Side chains at the interface of a minibinder for a Shewanella PTS subunit

The target, PTS sugar transporter subunit IIA from Shewanella (possibly one domain of it): MVIDFSLGKIIVTVHEIQCRFHDSQLVLAASVDDISCFHQGLVIVADAGTVRWSLKLDNPAQLEVLLNHTGIHAQ

The starting design, an 87-residue minibinder: MNSIRFELDGNKLTIYLPPGVTITFSNVTVEEVSDDLVVIRIKQRRKRSLPVEKRVYESDNYVLTVEQEYDDDGNVTARVELRRKKQ

Co-folded model of the target and the binder:
């Protein structure tokens, strides 16, 4: 599953999320088990201990697609 | 404006990329801090969610580089560099 958003693409599987940016070789990746999602602010947060990243989505529809594919309950 | 901001607070480096992206590295070892360069290292037990061998993010003011090495036990050490661009 691919979600196109303002900064690039989010590739969503049942086990992993990858964010690939439009004009960069940077890839942010995380296991679904490490991800929390928040309705307020439209934020996903990946926390794997020594490395943590957060990402803001553009709209609620993008978040809903992500939640439906991963089974994550948003806060 | 496509500018990187960052904060280095003891053993934690926080990097703010384009609106809406934040990356935090914790328990870092600081190798260099100068006007033009910040270098840190982190050691991560067992690869989980950040499989990065070498990644470069170029902005208007800084270039962010992340490089990884694996040891014999499968632990990873990442080197994170923020280098200011010359005008």
């Amino acid at each position: 599953m691919v979600i196109d958003f303002s900064l690039g693409k989010i590739i969503v599987t049942v086990h992993e999320i990858q964010c690939r940016f439009h004009d960069s070789q940077l890839v942010l990746a995380a296991s679904v088990d490490d991800i929390s999602c928040f309705h307020q602010g439209l934020v996903i947060v990946a926390d794997a201990g020594t490395v943590r990243w957060s990402l803001k989505l553009d709209n609620p529809a993008q978040l809903e697609v992500l939640l439906n594919h991963t089974g994550i309950h948003a806060q | 404006m496509n500018s990187i901001r960052f904060e280095l607070d003891g053993n934690k480096l926080t990097i703010y990329l384009p609106p809406g992206v934040t990356i935090t590295f914790s328990n870092v070892t600081v190798e260099e801090v100068s006007d033009d360069l910040v270098v840190i290292r982190i050691k991560q037990r067992r690869k989980r969610s950040l499989p990065v061998e070498k990644r470069v993010y170029e902005s208007d003011n800084y270039v962010l580089t992340v490089e990884q090495e694996y040891d014999d036990d499968g632990n990873v050490t990442a080197r994170v560099e923020l280098r200011r661009k010359k005008q």

The site is mostly strand and loop. The binder's third strand and the loop before it run along the target's edge, with backbone hydrogen bonds from binder Gly20, Thr22, Thr24 and Ser26 to target Lys56, Ser54, Arg52 and Thr50, respectively. The intervening binder side chains, Val21, Ile23 and Phe25, rest on target Phe21, Leu28 and Val51. The binder's sixth strand lies against target Ser24 to Leu26, and binder Arg48 forms a salt bridge with target Asp34.

Every structure and binding outcome here comes from computation, not experiment. Each variant is built from the incumbent, the best design so far, and all substitutions are in the binder.

The first variant combines F25H and R55K. Phe25 sits on target Val51, while Arg55 lies against target Leu26 and hydrogen bonds to the backbone of target Gln25. Benchmarked against the incumbent, it ranks far lower for predicted binding. No reliable pose emerges. Histidine may be too polar for the Val51 contact, and lysine may not reproduce arginine's hydrogen bond, but the two effects can't be separated. The starting design stays.

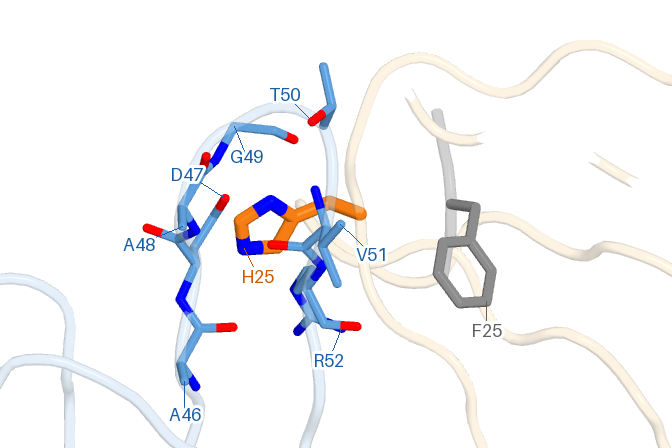
F25H overlaid on the earlier pose near target Thr50, Val51 and Arg52, with the old side chain gray, the new one orange and target residues blue. Here and below, any dashes link polar atoms that lie close in one sampled model; the text counts only contacts that most of the models share.

V56R replaces a sixth-strand valine whose backbone hydrogen bonds to target Ser24. Its predicted effect on binding, judged against the incumbent, is neutral. The arginine only grazes target Ser24, Gln25 and Leu26, and the hydrogen bond is gone, which suggests that bond contributes little. Val56 is kept.

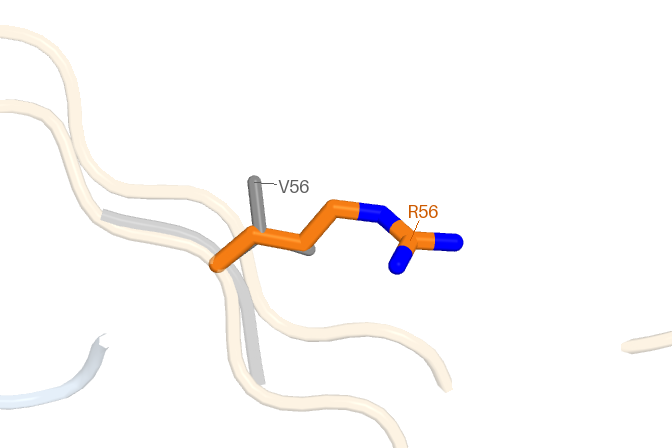
V56R, with no target residue near enough to be drawn.

Next come Q44R and L50G. Gln44, in the fifth strand, brushes target Thr50 and Val51, and the loop residue Leu50 brushes target Val27 and Ala29. My read on the prediction is that there is probably no real difference in affinity. Arg44 is as peripheral as the glutamine, Gly50 has no steady contact, and binder Arg55 comes off target Leu26. Neither replaced side chain seems to be doing much here, and the incumbent stands.

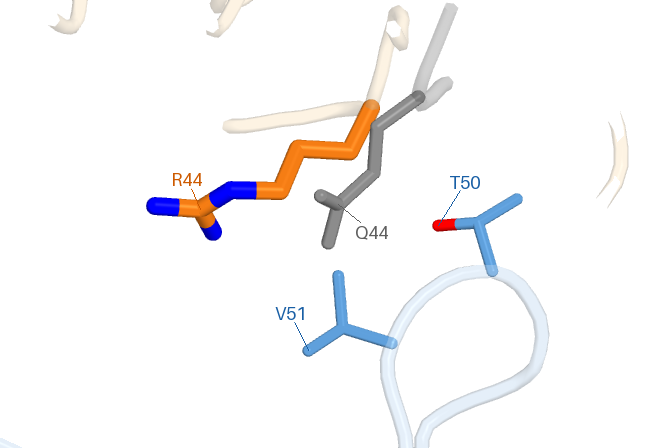
Q44R beside target Thr50 and Val51.

V21E and T22Q alter neighbors in the third strand, where Val21 contacts target Phe21 and Thr22 pairs through its backbone with target Ser54. This variant comes out with a large predicted loss of affinity and is dropped. It has no dependable pose. Putting a carboxylate against an aromatic ring is the likelier problem, although the pair also removes two beta-branched residues, which generally favor strands.

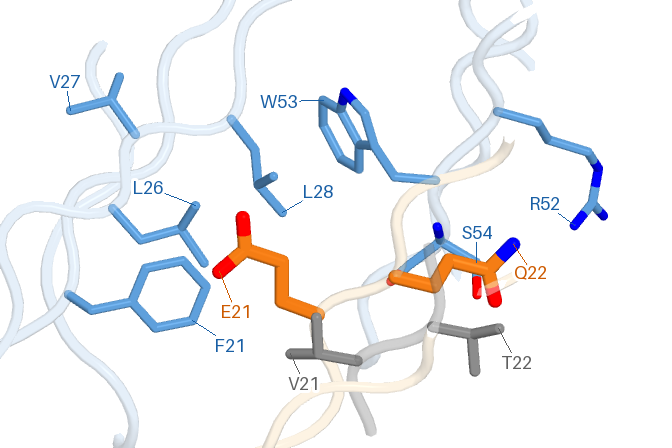
V21E and T22Q overlaid on the earlier pose, near target Phe21, Leu28 and Ser54.

Another variant pairs N27A with R55Q. Asn27 is a loop residue just reaching target Thr50, and Arg55 contacts target Leu26 and the Gln25 backbone. The expected effect on affinity is beneficial. Ala27 remains marginal, while Gln55 keeps the Leu26 contact and hydrogen bonds to the backbone of target Val27. Binder Ser49 now pairs with the backbone of target Ala29 and rests on target Val51, and the backbone of binder Lys43 bonds to target Thr50. Binder Val56 loses its bond to target Ser24. The shorter glutamine may let the neighboring loop settle onto the target, though neither substitution is tested alone. Both carry forward in the new incumbent.

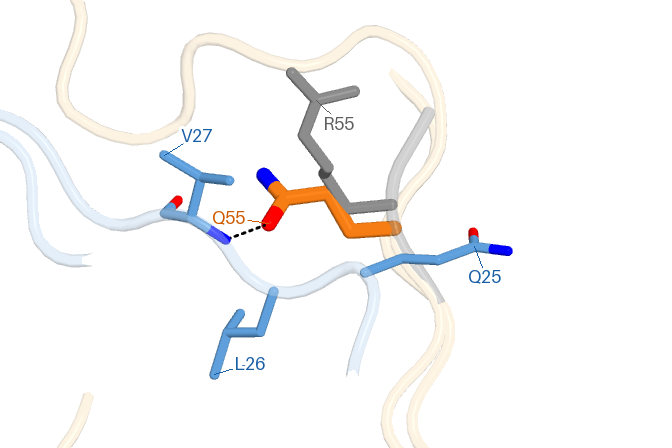
R55Q alongside target Gln25, Leu26 and Val27.

L17D is then tried with F25H. Leu17, in the second strand, lightly touches target Leu26, and Phe25 covers target Val51. It seems from the prediction that this variant binds far less strongly than the incumbent, so it is set aside. No convincing pose is found. Both variants containing His25 fare badly, which casts suspicion on it, but an aspartate near a target leucine could also be costly.

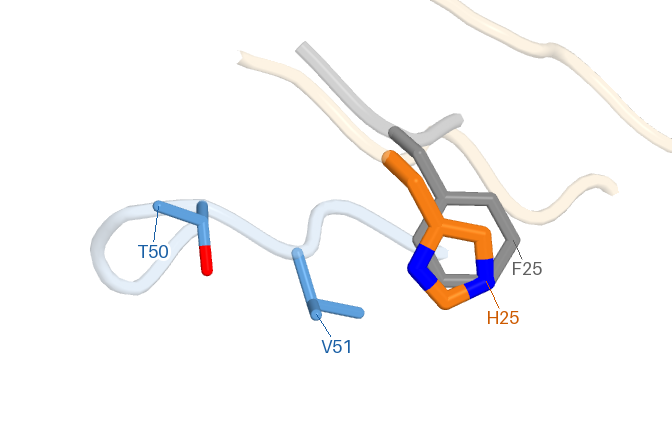
F25H next to target Thr50 and Val51.

I23V comes with Q55L. Ile23 nestles against target Leu28, and Gln55 contacts target Leu26 and the Val27 backbone. Against the incumbent, the variant ranks far lower for predicted binding and is not kept. Val23, a carbon smaller, only skims target Leu28, Arg52 and Trp53. Leu55 still meets Leu26, but its side chain cannot hydrogen bond. Binder Lys43 and Ser49 lose their contacts with target Thr50 and Val51, and Arg48 replaces Lys47 as the binder's partner for target Asp34. Looser packing and the missing bond could both contribute.

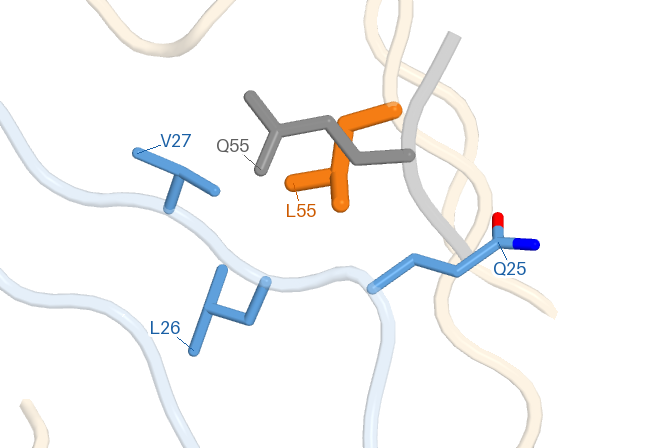
Q55L beside target Gln25, Leu26 and Val27.

I23T changes only the isoleucine that sits on target Leu28. The computed effect on binding is a large reduction, and no trustworthy pose remains. Threonine preserves beta branching but is smaller and carries a hydroxyl, so a strand-friendly shape is apparently not enough. The position seems to need nonpolar bulk that reaches Leu28, and Ile23 stays.

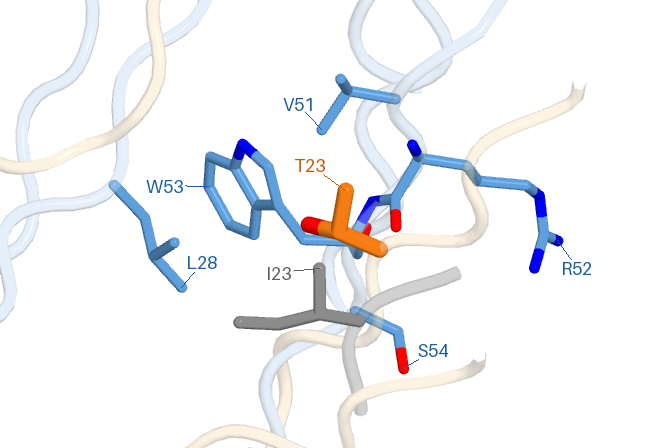
I23T overlaid on the earlier pose, among target Leu28, Val51 and Trp53.

K43Y and R45Y introduce two tyrosines. Lys43, in the fifth strand, bonds through its backbone to target Thr50, while Arg45 in the following loop has no steady contact. I read the prediction as probably no real change in affinity. Tyr43 loses touch with the target and Tyr45 settles on target Val51. Binder Pro19 and Ile42 also pick up target Leu7 and Thr50, respectively. The new packing may simply offset the lost bond, and the incumbent is unchanged.

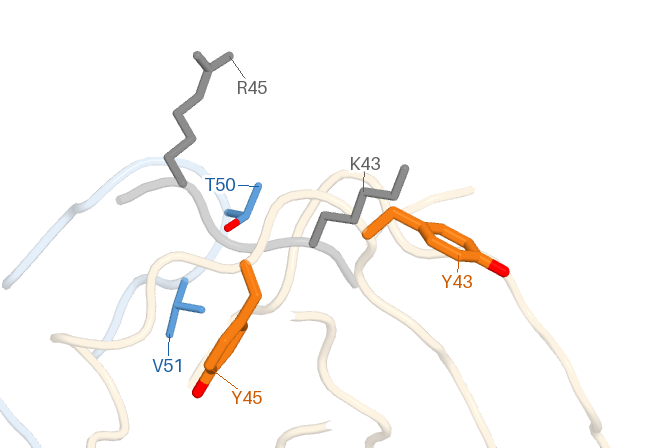
R45Y and K43Y near target Thr50 and Val51, with the old binder overlaid on the new pose.

V21L and F25S act at both ends of the third strand's nonpolar row, where Val21 meets target Phe21 and Phe25 meets target Val51. The result is a large predicted loss of affinity, with no credible pose, and the variant is discarded. Serine gives up the whole ring that covers Val51, consistent with the His25 results. Leucine might also crowd target Phe21, but this pairing can't tell us.

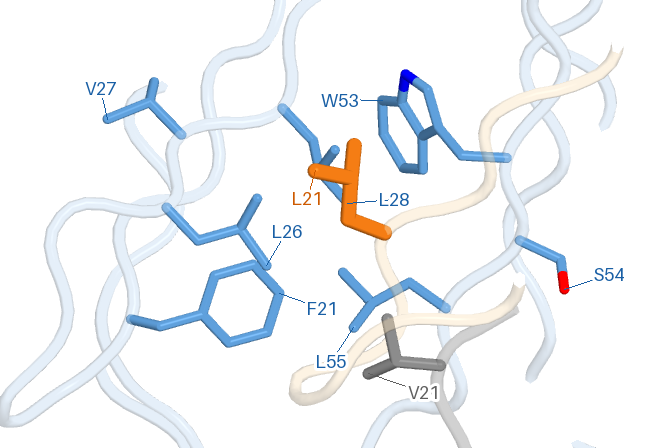
V21L overlaid on the earlier pose, near target Phe21, Leu26 and Leu28.

Q55F by itself replaces the glutamine that lies on target Leu26 and bonds to the Val27 backbone. The modelled effect on affinity is detrimental. The ring lies against target Gln25 and Leu26, but the hydrogen bond disappears. Binder Ser49 loses target Ala29 and Val51, and binder Pro51 loses target Val27. New contacts from binder Ser26 to target Thr50 and binder Arg48 to target Asp34 evidently don't compensate. As with Leu55, I suspect that nonpolar contact alone doesn't hold the neighboring loop in place. Gln55 remains.

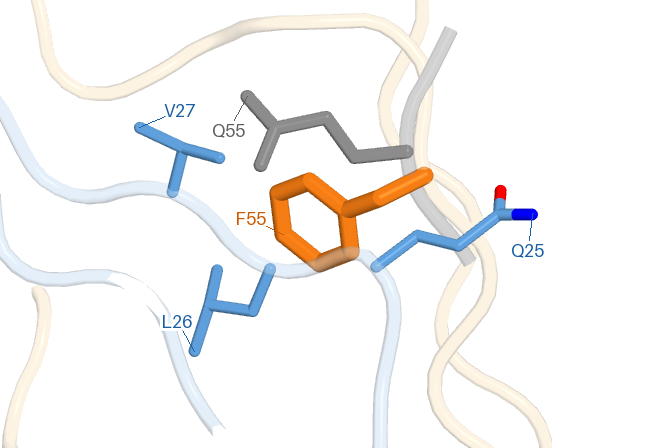
Q55F against target Gln25, Leu26 and Val27.

I23M and L50W are made together. Ile23 rests on target Leu28, and Leu50 now grazes target Val27, Leu28 and Val51. The variant appears, by prediction, to bind less strongly than the incumbent and is passed over. Met23 still reaches Leu28, and Trp50 lies on Val51. Binder Ser49 and Val52 come off target Val51 and Val27, although binder Pro19 gains target Leu7 and binder Val56 pairs with the backbone of target Leu26. Tryptophan may displace its loop neighbors, or flexible methionine may fit less snugly than isoleucine.

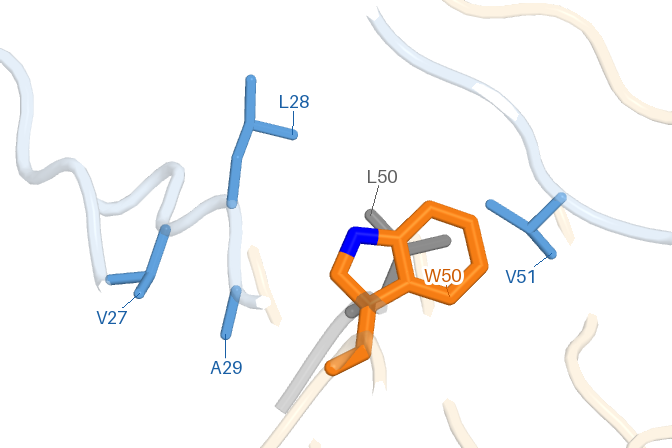
L50W near target Val27, Leu28, Ala29 and Val51.

T24S removes a methyl group from a third-strand residue that pairs with the backbone of target Arg52. It ranks about level with the incumbent for predicted binding. Ser24 keeps the pairing, and binder Pro19 gains contact with target Leu7. A bond between backbones doesn't need that methyl, which probably explains the tolerance. Thr24 is retained.

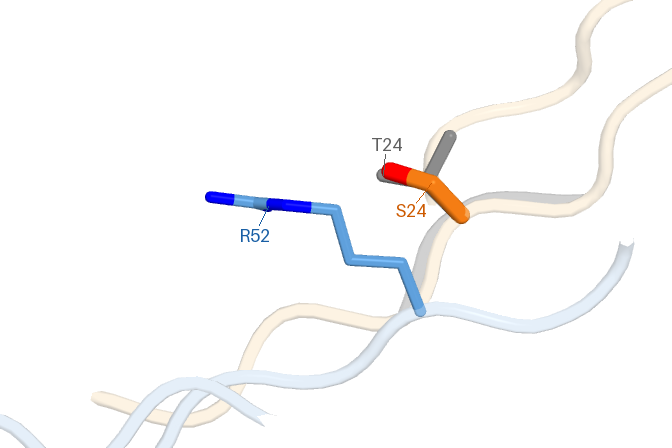
T24S beside target Arg52.

P51Q replaces a loop proline resting on target Val27 and Ala29. Its effect on predicted binding is neutral. Gln51 keeps Ala29 and trades Val27 for a hydrogen bond to target Glu16. Binder Val56 regains its bond to target Ser24, while binder Lys47 loses its salt bridge to target Asp34. This looks like an even exchange, and Pro51 stays.

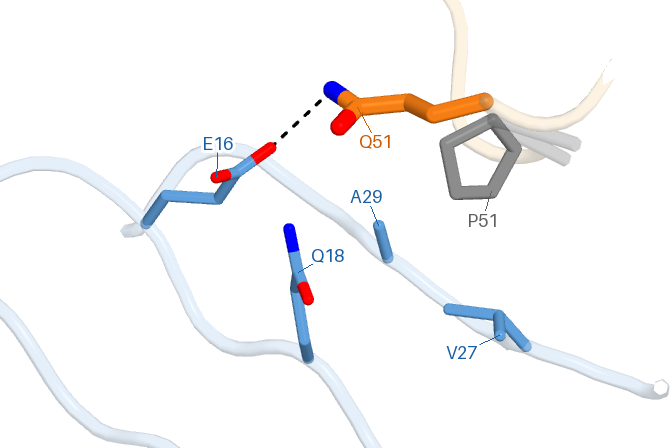
P51Q among target Glu16, Gln18, Val27 and Ala29.

T22V is combined with I42L. Thr22 pairs with the backbone of target Ser54, and Ile42, in the fifth strand, lightly touches target Thr50 and Val51. My read is that predicted affinity probably doesn't change. Val22 preserves the pairing, and Leu42 sits more fully on Thr50. Valine has much the same shape as threonine, so the hydroxyl appears dispensable. Neither substitution is adopted.

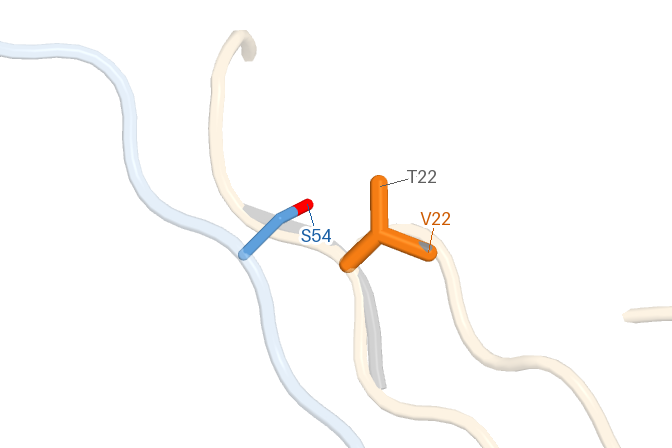
T22V next to target Ser54.

P18M replaces a second-strand proline that only just reaches target Leu7. This variant gives a predicted gain in affinity. Met18 lies against both target Leu7 and Phe21, and its longer, flexible side chain probably extends the nonpolar patch beside binder Val21. Replacing proline also frees the backbone, which may help. It becomes the incumbent.

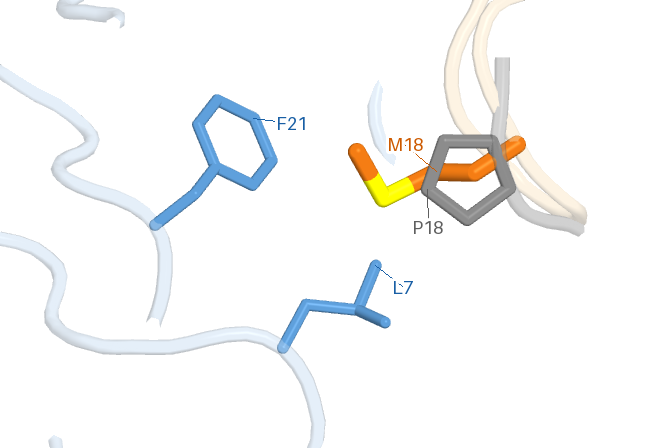
P18M against target Leu7 and Phe21.

The best design overall carries P18M, N27A and R55Q. It has a confidently modelled interface and ranks far above the start for predicted binding.

Its sequence: MNSIRFELDGNKLTIYLMPGVTITFSAVTVEEVSDDLVVIRIKQRRKRSLPVEKQVYESDNYVLTVEQEYDDDGNVTARVELRRKKQ

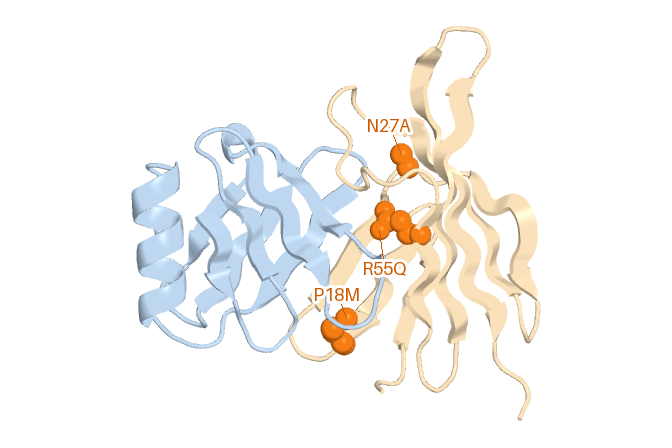
The final complex, with the target pale blue, the binder pale orange and the side chains that differ from the start as orange spheres.

For this target, the predictions favor a binder that pairs its backbone along target Thr50 to Lys56 and presents nonpolar side chains between those bonds: Val21 on target Phe21, Ile23 on target Leu28 and Phe25 on target Val51. The evidence is cleanest for Ile23, since positions 21 and 25 change only alongside other substitutions. Binder positions 22 and 24 work through the backbone and tolerate conservative swaps.

Around that core, the predictions favor a long nonpolar side chain at binder position 18, reaching target Leu7 and Phe21. They also favor glutamine at 55, lying on target Leu26 and bonding to the Val27 backbone, with binder Ser49 to Val52 seated on target Val27, Ala29 and Val51. The salt bridge to target Asp34, made by binder Arg45 in the final design, moves between partners and doesn't track the outcomes. What the predictions argue against is smaller or polar side chains in the third strand's nonpolar row, and giving up the hydrogen bond at position 55 for hydrophobic bulk.